User: How does this starting minibinder sit on its target, the copper resistance protein CopC from Alphaproteobacteria?

Target sequence: MHHMKVVCLLLGLALIPARCQAGTILITEQEASLPNGRAGATSRGITRGPSVELVQPAEAAHSPVHFQVRFQAFGGNKIDLDTLRVSYLKSPEVDLMPRLMRFVQRSGIDIPDAEIPPGEHSFRIEVSDSEGRTRSSILVFKVVP

Starting design: NLRREFEYYYMMLMYQFRKQVMAELRRKGLGDGRAARRIYKKERKSKRAEIERMALEELAANQ

In silico complex, binder last:
């Protein structure tokens, strides 16, 4: 309720970093610099659960990366998107769901131009089908400068 | 596309709900193992219709 608010608003707008407005930042440099986390055990159900496949990138890619994951349910089941969890395997783990949700469909995740720093990156993706069968997979790829 | 926007709001709300439930279960000492996931699945099923209605309200508010 003071005259200082007007000045702070103008300066605040001028100081907003542009990096938050550049493409789809999937992993920040700060997050990539975190210590590596534990991968944990992948889970395989006794019955056939859904498949989770990293379609792109293959082994190494330049940023921005076409980040594409395919889900496939079997036996007439459907993927239960309410169960989807995607984590970046650092210490602490980074929950990627808030930044990924707009790119999620029942068929998978598709980010055409994901910005990811150079280095090796590991992700855990967990998802269940309509019968409650769960798959937890570790996906790894490298980004080169 | 209204269906894609609805699915986004629904997923966002369900994600927040899961975080709240799992955090409460951890506080009760149940962790995030089989028992905790089973309880969460029951809570999710009971809340699904309410969260769907909330997602429709968010969609309408953002037209």
């Amino acid at each position: 309720m003071h005259h200082m608010k007007v000045v702070c608003l103008l300066l605040g707008l001028a100081l907003i970093p542009a990096r938050c407005q550049a493409g789809t930042i999937l992993i920040t440099e700060q997050e990539a610099s975190l210590p590596n986390g534990r991968a944990g055990a992948t889970s395989r159900g006794i019955t056939r659960g859904p498949s989770v496949e990293l379609v792109q990138p293959a082994e190494a890619a330049h940023s921005p990366v076409h980040f594409q994951v395919r889900f496939q349910a079997f036996g007439g089941n459907k993927i239960d998107l309410d169960t989807l969890r995607v984590s970046y395997l650092k210490s602490p783990e980074v929950d990627l769901m808030p930044r990924l949700m707009r790119f999620v469909q029942r068929s998978g995740i598709d980010i055409p131009d994901a910005e990811i720093p150079p280095g090796e990156h590991s992700f855990r993706i967990e998802v269940s089908d309509s019968e409650g069968r769960t798959r937890s997979s570790i996906l790894v790829f490298k980004v080169v400068p | 596309n209204l269906r894609r926007e609805f699915e986004y709001y629904y997923m966002m709300l369900m994600y927040q709900f899961r975080k709240q439930v799992m955090a409460e279960l951890r506080r009760k000492g149940l962790g995030d193992g089989r028992a905790a996931r089973r309880i969460y699945k029951k809570e999710r099923k009971s809340k699904r219709a309410e969260i769907e209605r909330m997602a429709l309200e968010e969609l309408a508010a953002n037209q």

Expert: All the structures and binding outcomes here are computed, and none is measured. The binder uses two helices. On the first, Y8, M11, M12 and Y15 gather around the target's M101, with Y15 also hydrogen bonding to its D95. Binder Y10 and M14 meet the target's D82, and binder R18 lies against its R85. From the second helix, R44 and R48 form salt bridges to the target's D80 and D82, respectively.

User: What does A35->E do?

Expert: The mutant is about as likely to bind as the start, by the model. This second-helix position makes no lasting contact with the target as either alanine or glutamate. The pose shifts, but the starting design remains the current lead.

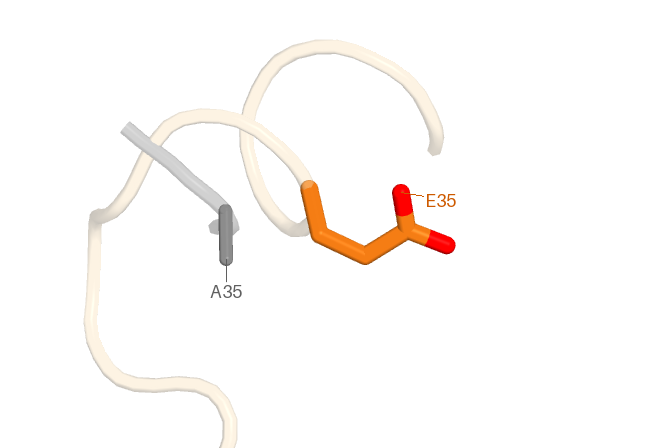
A35->E, with no target residue near enough to draw; close-ups show old side chains in gray, new ones in orange and target residues in blue. These views use one predicted model apiece and draw its polar contacts as dashes; the description keeps to bonds found in a majority of the models.

User: What about Y9->L with M12->K?

Expert: The model makes this mutant more likely to bind, so it becomes the current lead. Both edits are on the first helix. Position 9 stays off the target, and K12 only grazes the target's M101, where M12 rested against it. The pose moves, and binder R44 loses its contacts with D80 and D82. These changes don't explain the gain, and neither edit can be credited alone.

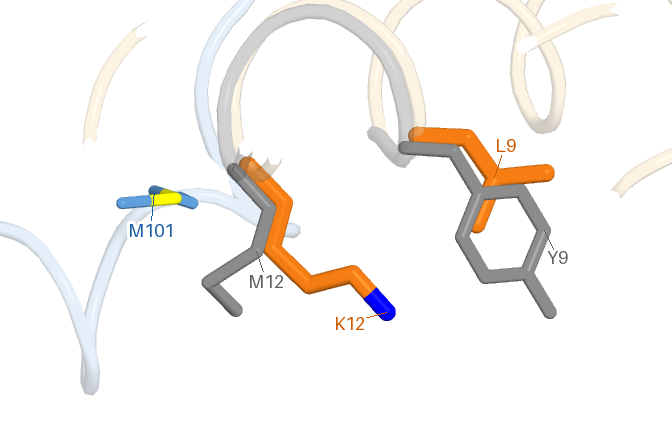
Y9->L and M12->K, with target M101.

User: And Y10->Q with Y15->L?

Expert: This pair is far less likely to bind, by the model, and is dropped. Q10 hardly reaches the target's D82, losing the tyrosine's hydrogen bond and packing. L15 still lies against the target's M97, P98 and M101, but has no hydroxyl to offer D95. Either lost hydrogen bond could contribute.

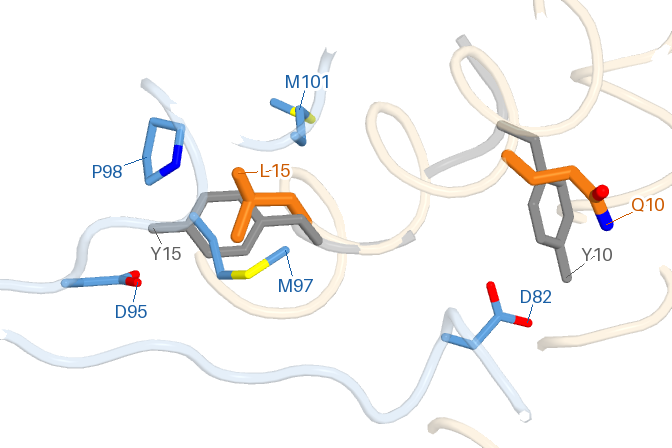
Y10->Q and Y15->L, with target D82, D95, M97, P98 and M101.

User: How does Y10->R fare?

Expert: By the model, it is far more likely to bind, and it becomes the current lead. A salt bridge to the target's D82 replaces the tyrosine's hydrogen bond and packing. Arginine's long, positively charged side chain probably suits that exposed carboxylate better. The gain comes even though binder R44 now sits near the like charge of the target's R85.

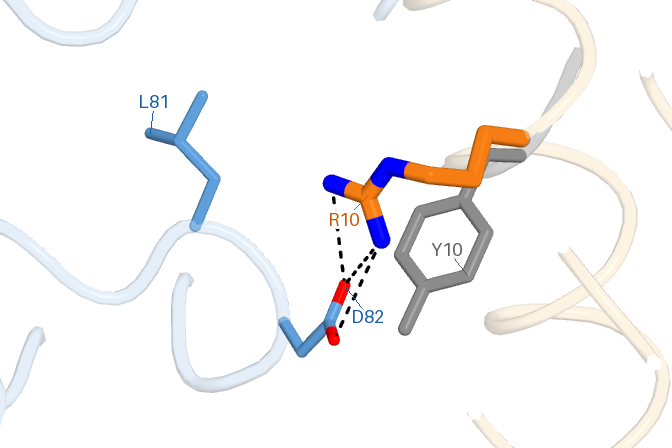
Y10->R, with target L81 and D82.

User: What happens with Y8->R?

Expert: The mutant is far less likely to bind in the model and is set aside. On the first helix, Y8 lies against the target's M101 and R102, while R8 keeps only R102. Losing the aromatic ring over the methionine is a plausible cause, and placing one arginine beside another may add to the cost.

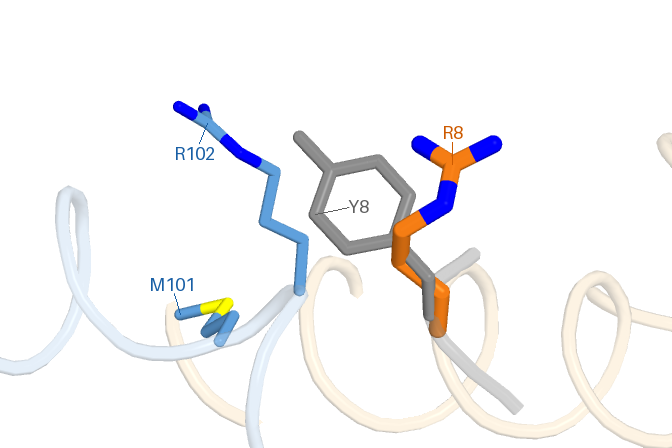
Y8->R, with target M101 and R102.

User: What about M11->I together with Y15->S?

Expert: The model rates this mutant far less likely to bind, so neither edit is kept. I11 retains the target's M101 and V104 and adds L81, while binder K12 and R44 pick up some packing. The small S15, however, loses D95 and P98 and only brushes M97 and M101. That makes the serine the likelier cause, though this pair alone cannot establish it.

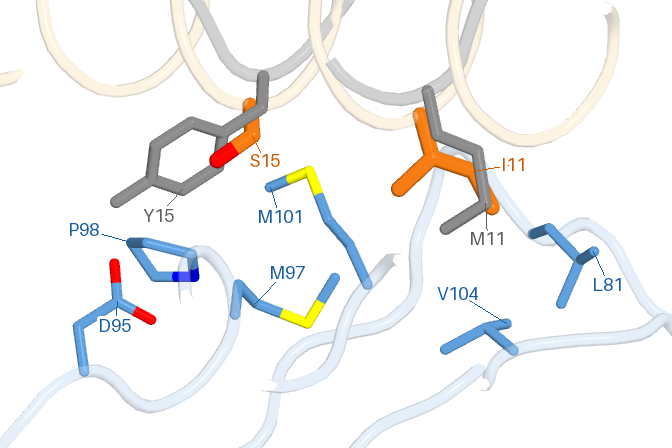
M11->I and Y15->S, with target L81, D95, M97, P98, M101 and V104.

User: And Y15->R?

Expert: It is less likely to bind, by the model, and Y15 stays. The arginine forms a salt bridge with the target's D95 and still touches P98 and M101, but gives up packing against D95 and M97. A charge pair apparently cannot replace a ring that covers the nonpolar patch while presenting a hydroxyl at its edge.

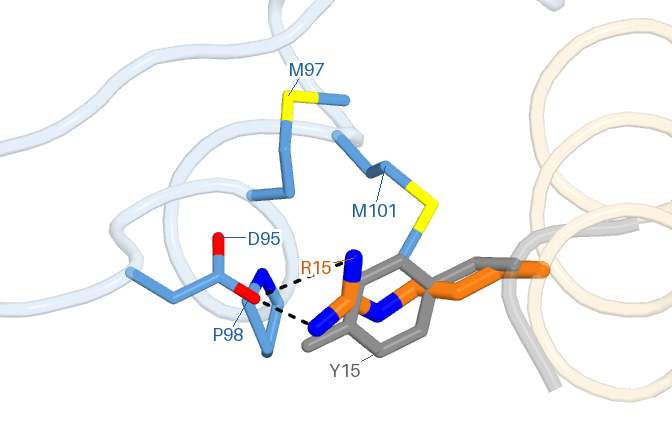
Y15->R, with target D95, M97, P98 and M101.

User: What does K12->W do?

Expert: The model finds it about as likely to bind as the current lead, which keeps K12. Tryptophan settles against the target's P98 and M101, where lysine only skims M101, and the pose shifts. The added contact brings no clear benefit, suggesting that position 12 need not supply packing.

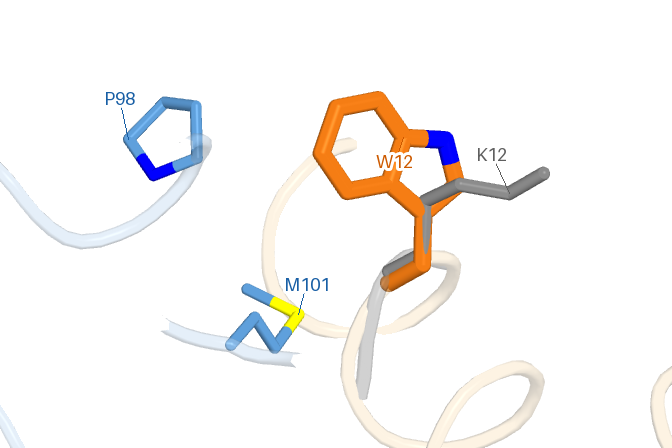
K12->W, with target P98 and M101.

User: How about R4->Q with R34->P?

Expert: The predicted likelihood of binding is essentially unchanged, and the edits are not carried forward. In the current lead, R4 near the start of the first helix hydrogen bonds to the target's Q105 and lies against it, whereas Q4 scarcely reaches it. Position 34, on the second helix, stays clear of the target either way. The Q105 contact seems dispensable, at least in this pairing.

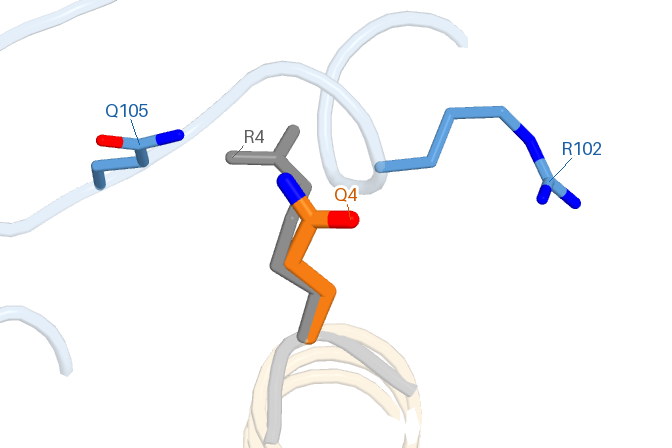
R4->Q from the paired edit, with target R102 and Q105.

User: And M14->H?

Expert: By the model, the mutant is neither more nor less likely to bind, so M14 remains. Both side chains rest against the target's D82. Elsewhere, binder R44 moves from the target's R85 to a salt bridge with D80, while binder R10 adds packing on D82 but nears the target's positive R106. These shifts may offset each other.

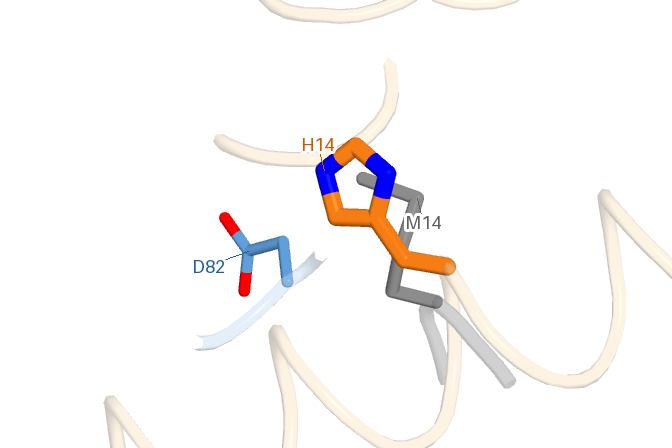
M14->H, with target D82.

User: What comes of M11->A with R18->Q?

Expert: This mutant is less likely to bind, by the model, and is discarded. A11 loses the target's V104 and keeps only a faint touch on M101. Farther along the first helix, Q18 replaces a like-charge encounter with the target's R85 with a hydrogen bond, and binder Y40 also bonds to R85. Those changes look favorable, so lost packing at position 11 is the more plausible cause, though the edits are not separated.

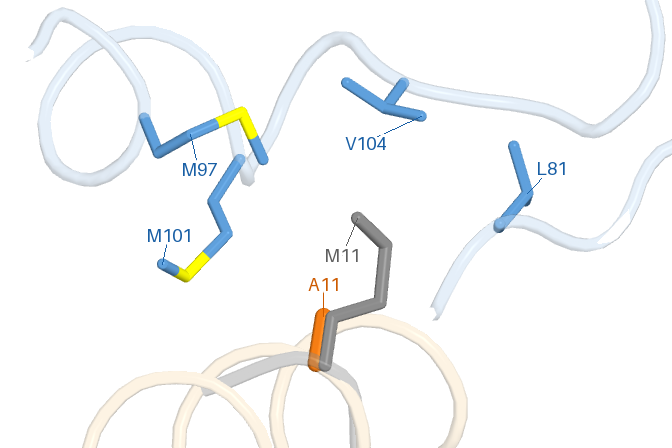
M11->A from the paired edit, with target L81, M97, M101 and V104.

User: What about Y8->E?

Expert: The model has it less likely to bind, and Y8 is retained. Glutamate touches the target's R102 without forming a salt bridge, and loses M101. Several binder arginines also rearrange, with R44 gaining a salt bridge to D80 as R48 loses one. Since either charge at position 8 loses M101 and fares worse, the ring's packing probably matters most.

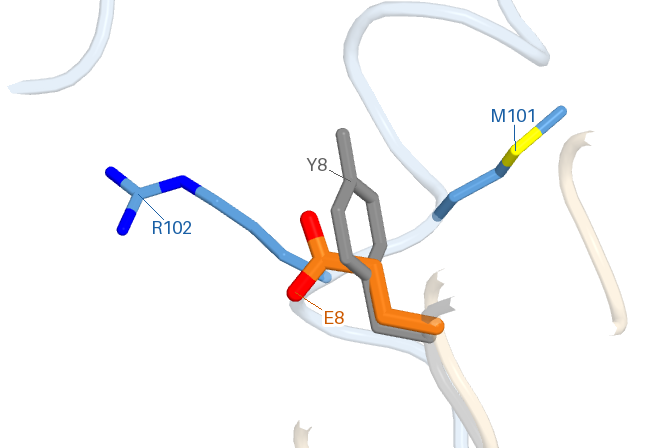
Y8->E, with target M101 and R102.

User: How does R10->T do?

Expert: It comes out less likely to bind in the model, so the current lead stands. Threonine is short and uncharged, and the salt bridge to the target's D82 disappears with no steady contact in its place. Binder R44 again takes over D80 from R48, which apparently does not compensate.

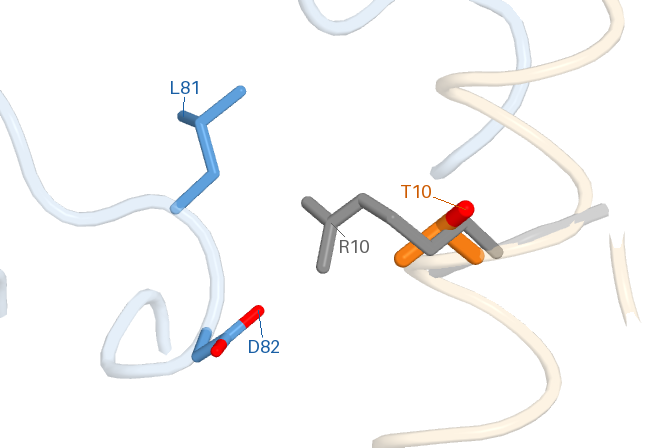
R10->T, with target L81 and D82.

User: And M11->I alone?

Expert: This mutant is about as likely to bind as the current lead, by the model, and M11 stays. Isoleucine holds the target's M101 and V104 and adds L81, while binder K12 settles against M101. Either sizeable hydrophobic side chain seems to serve here. That points to Y15->S as the source of the large loss when the two edits are combined.

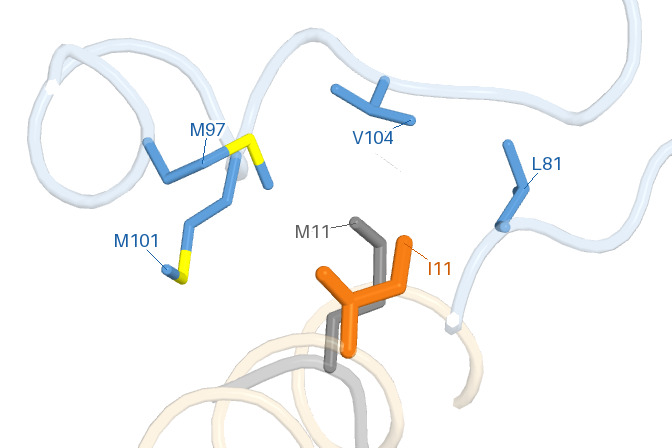
M11->I, with target L81, M97, M101 and V104.

User: What happens with R10->A?

Expert: By the model, the mutant is far less likely to bind, and it is not kept. Alanine's methyl group makes no lasting target contact, so the D82 salt bridge is gone. Binder R44 leaves the target's R85, but that relief seems minor beside the missing charge pair.

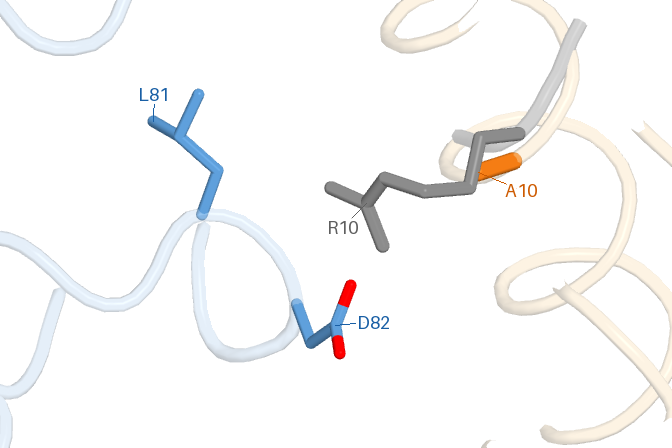
R10->A, with target L81 and D82.

User: What about R18->L?

Expert: The model rates it more likely to bind, making it the current lead. R18 presses a positive charge against the target's R85, while the neutral leucine only lightly touches R85 and D82. On the second helix, Y40 gains a hydrogen bond to R85, and R44 leaves R85 to rest against D82 and T83. The benefit probably comes from easing repulsion and letting these neighbors settle. Q18 also removes the charge, which further implicates M11->A in that pair's loss.

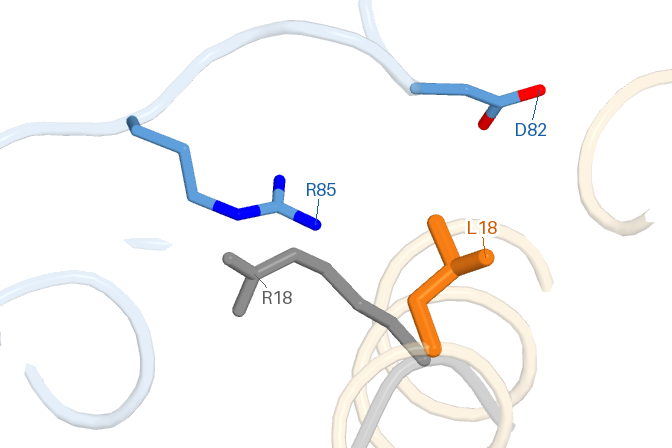
R18->L, with target D82 and R85.

User: And R48->Q?

Expert: This edit leaves the design less likely to bind, by the model, and is dropped. From the second helix, R48 forms salt bridges to the target's D80 and D82, while glutamine holds neither. The pose shifts, and binder Y15 loses its packing against D95. Binder R44 picks up D80 but lets go of T83, and seems unable to stand in for R48.

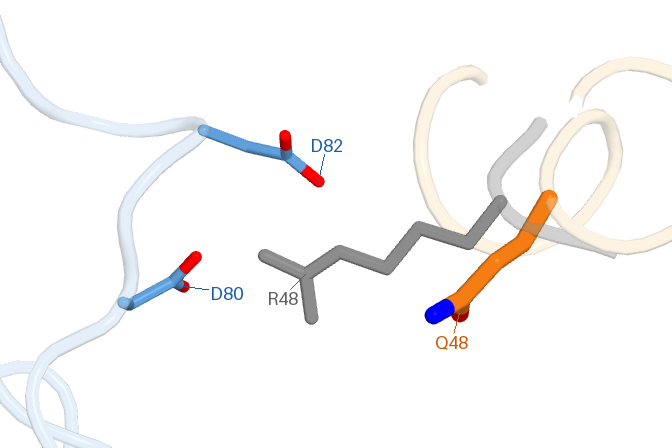
R48->Q, with target D80 and D82.

User: How does R10->K fare?

Expert: In the model it is less likely to bind, so R10 stays. Lysine keeps the positive charge but makes no steady contact with the target. Charge alone is apparently insufficient: arginine's reach and broad guanidinium group, which can donate several hydrogen bonds, probably secure D82.

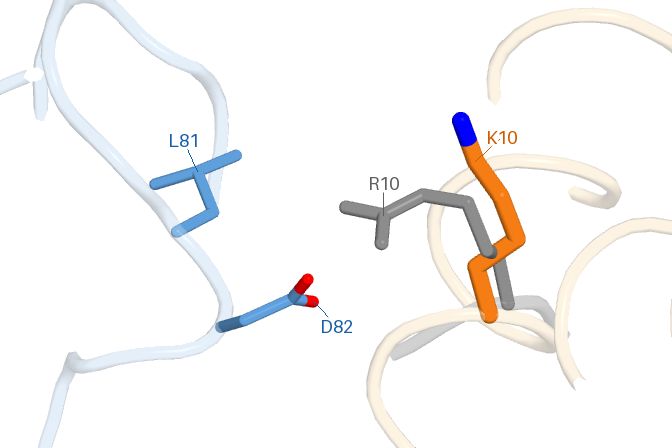
R10->K, with target L81 and D82.

User: Which design is best overall?

Expert: It is the one carrying Y9->L, Y10->R, M12->K and R18->L. By the model, it is far more likely to bind than the start, and its interface is predicted with confidence.

Final design: NLRREFEYLRMKLMYQFLKQVMAELRRKGLGDGRAARRIYKKERKSKRAEIERMALEELAANQ

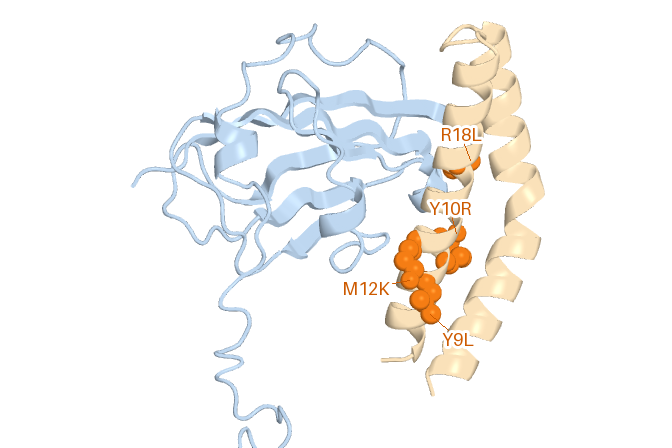
The final complex, with the target in pale blue, the binder in pale orange and side chains that differ from the start as orange spheres.

User: What does this target want from a binder?

Expert: The predictions favor covering a nonpolar patch and pairing with the acidic residues beside it. Around the target's M101, they favor binder Y8, a sizeable hydrophobic residue such as methionine or isoleucine at 11, and Y15, which spans M97, P98 and M101 while hydrogen bonding to D95. On the acidic side, they favor arginine at binder position 10 for D82, and at 48 for D80 and D82. Near the target's R85, they prefer a neutral residue such as leucine at 18, with binder Y40 supplying a hydrogen bond. Positions 12, 14 and 35 look more tolerant, as do 4 and 34 when changed together.

They disfavor charged replacements for Y8 or Y15, very small side chains at 15 and probably 11, shorter or neutral substitutes for the two anchoring arginines, and positive charge facing the target's R85.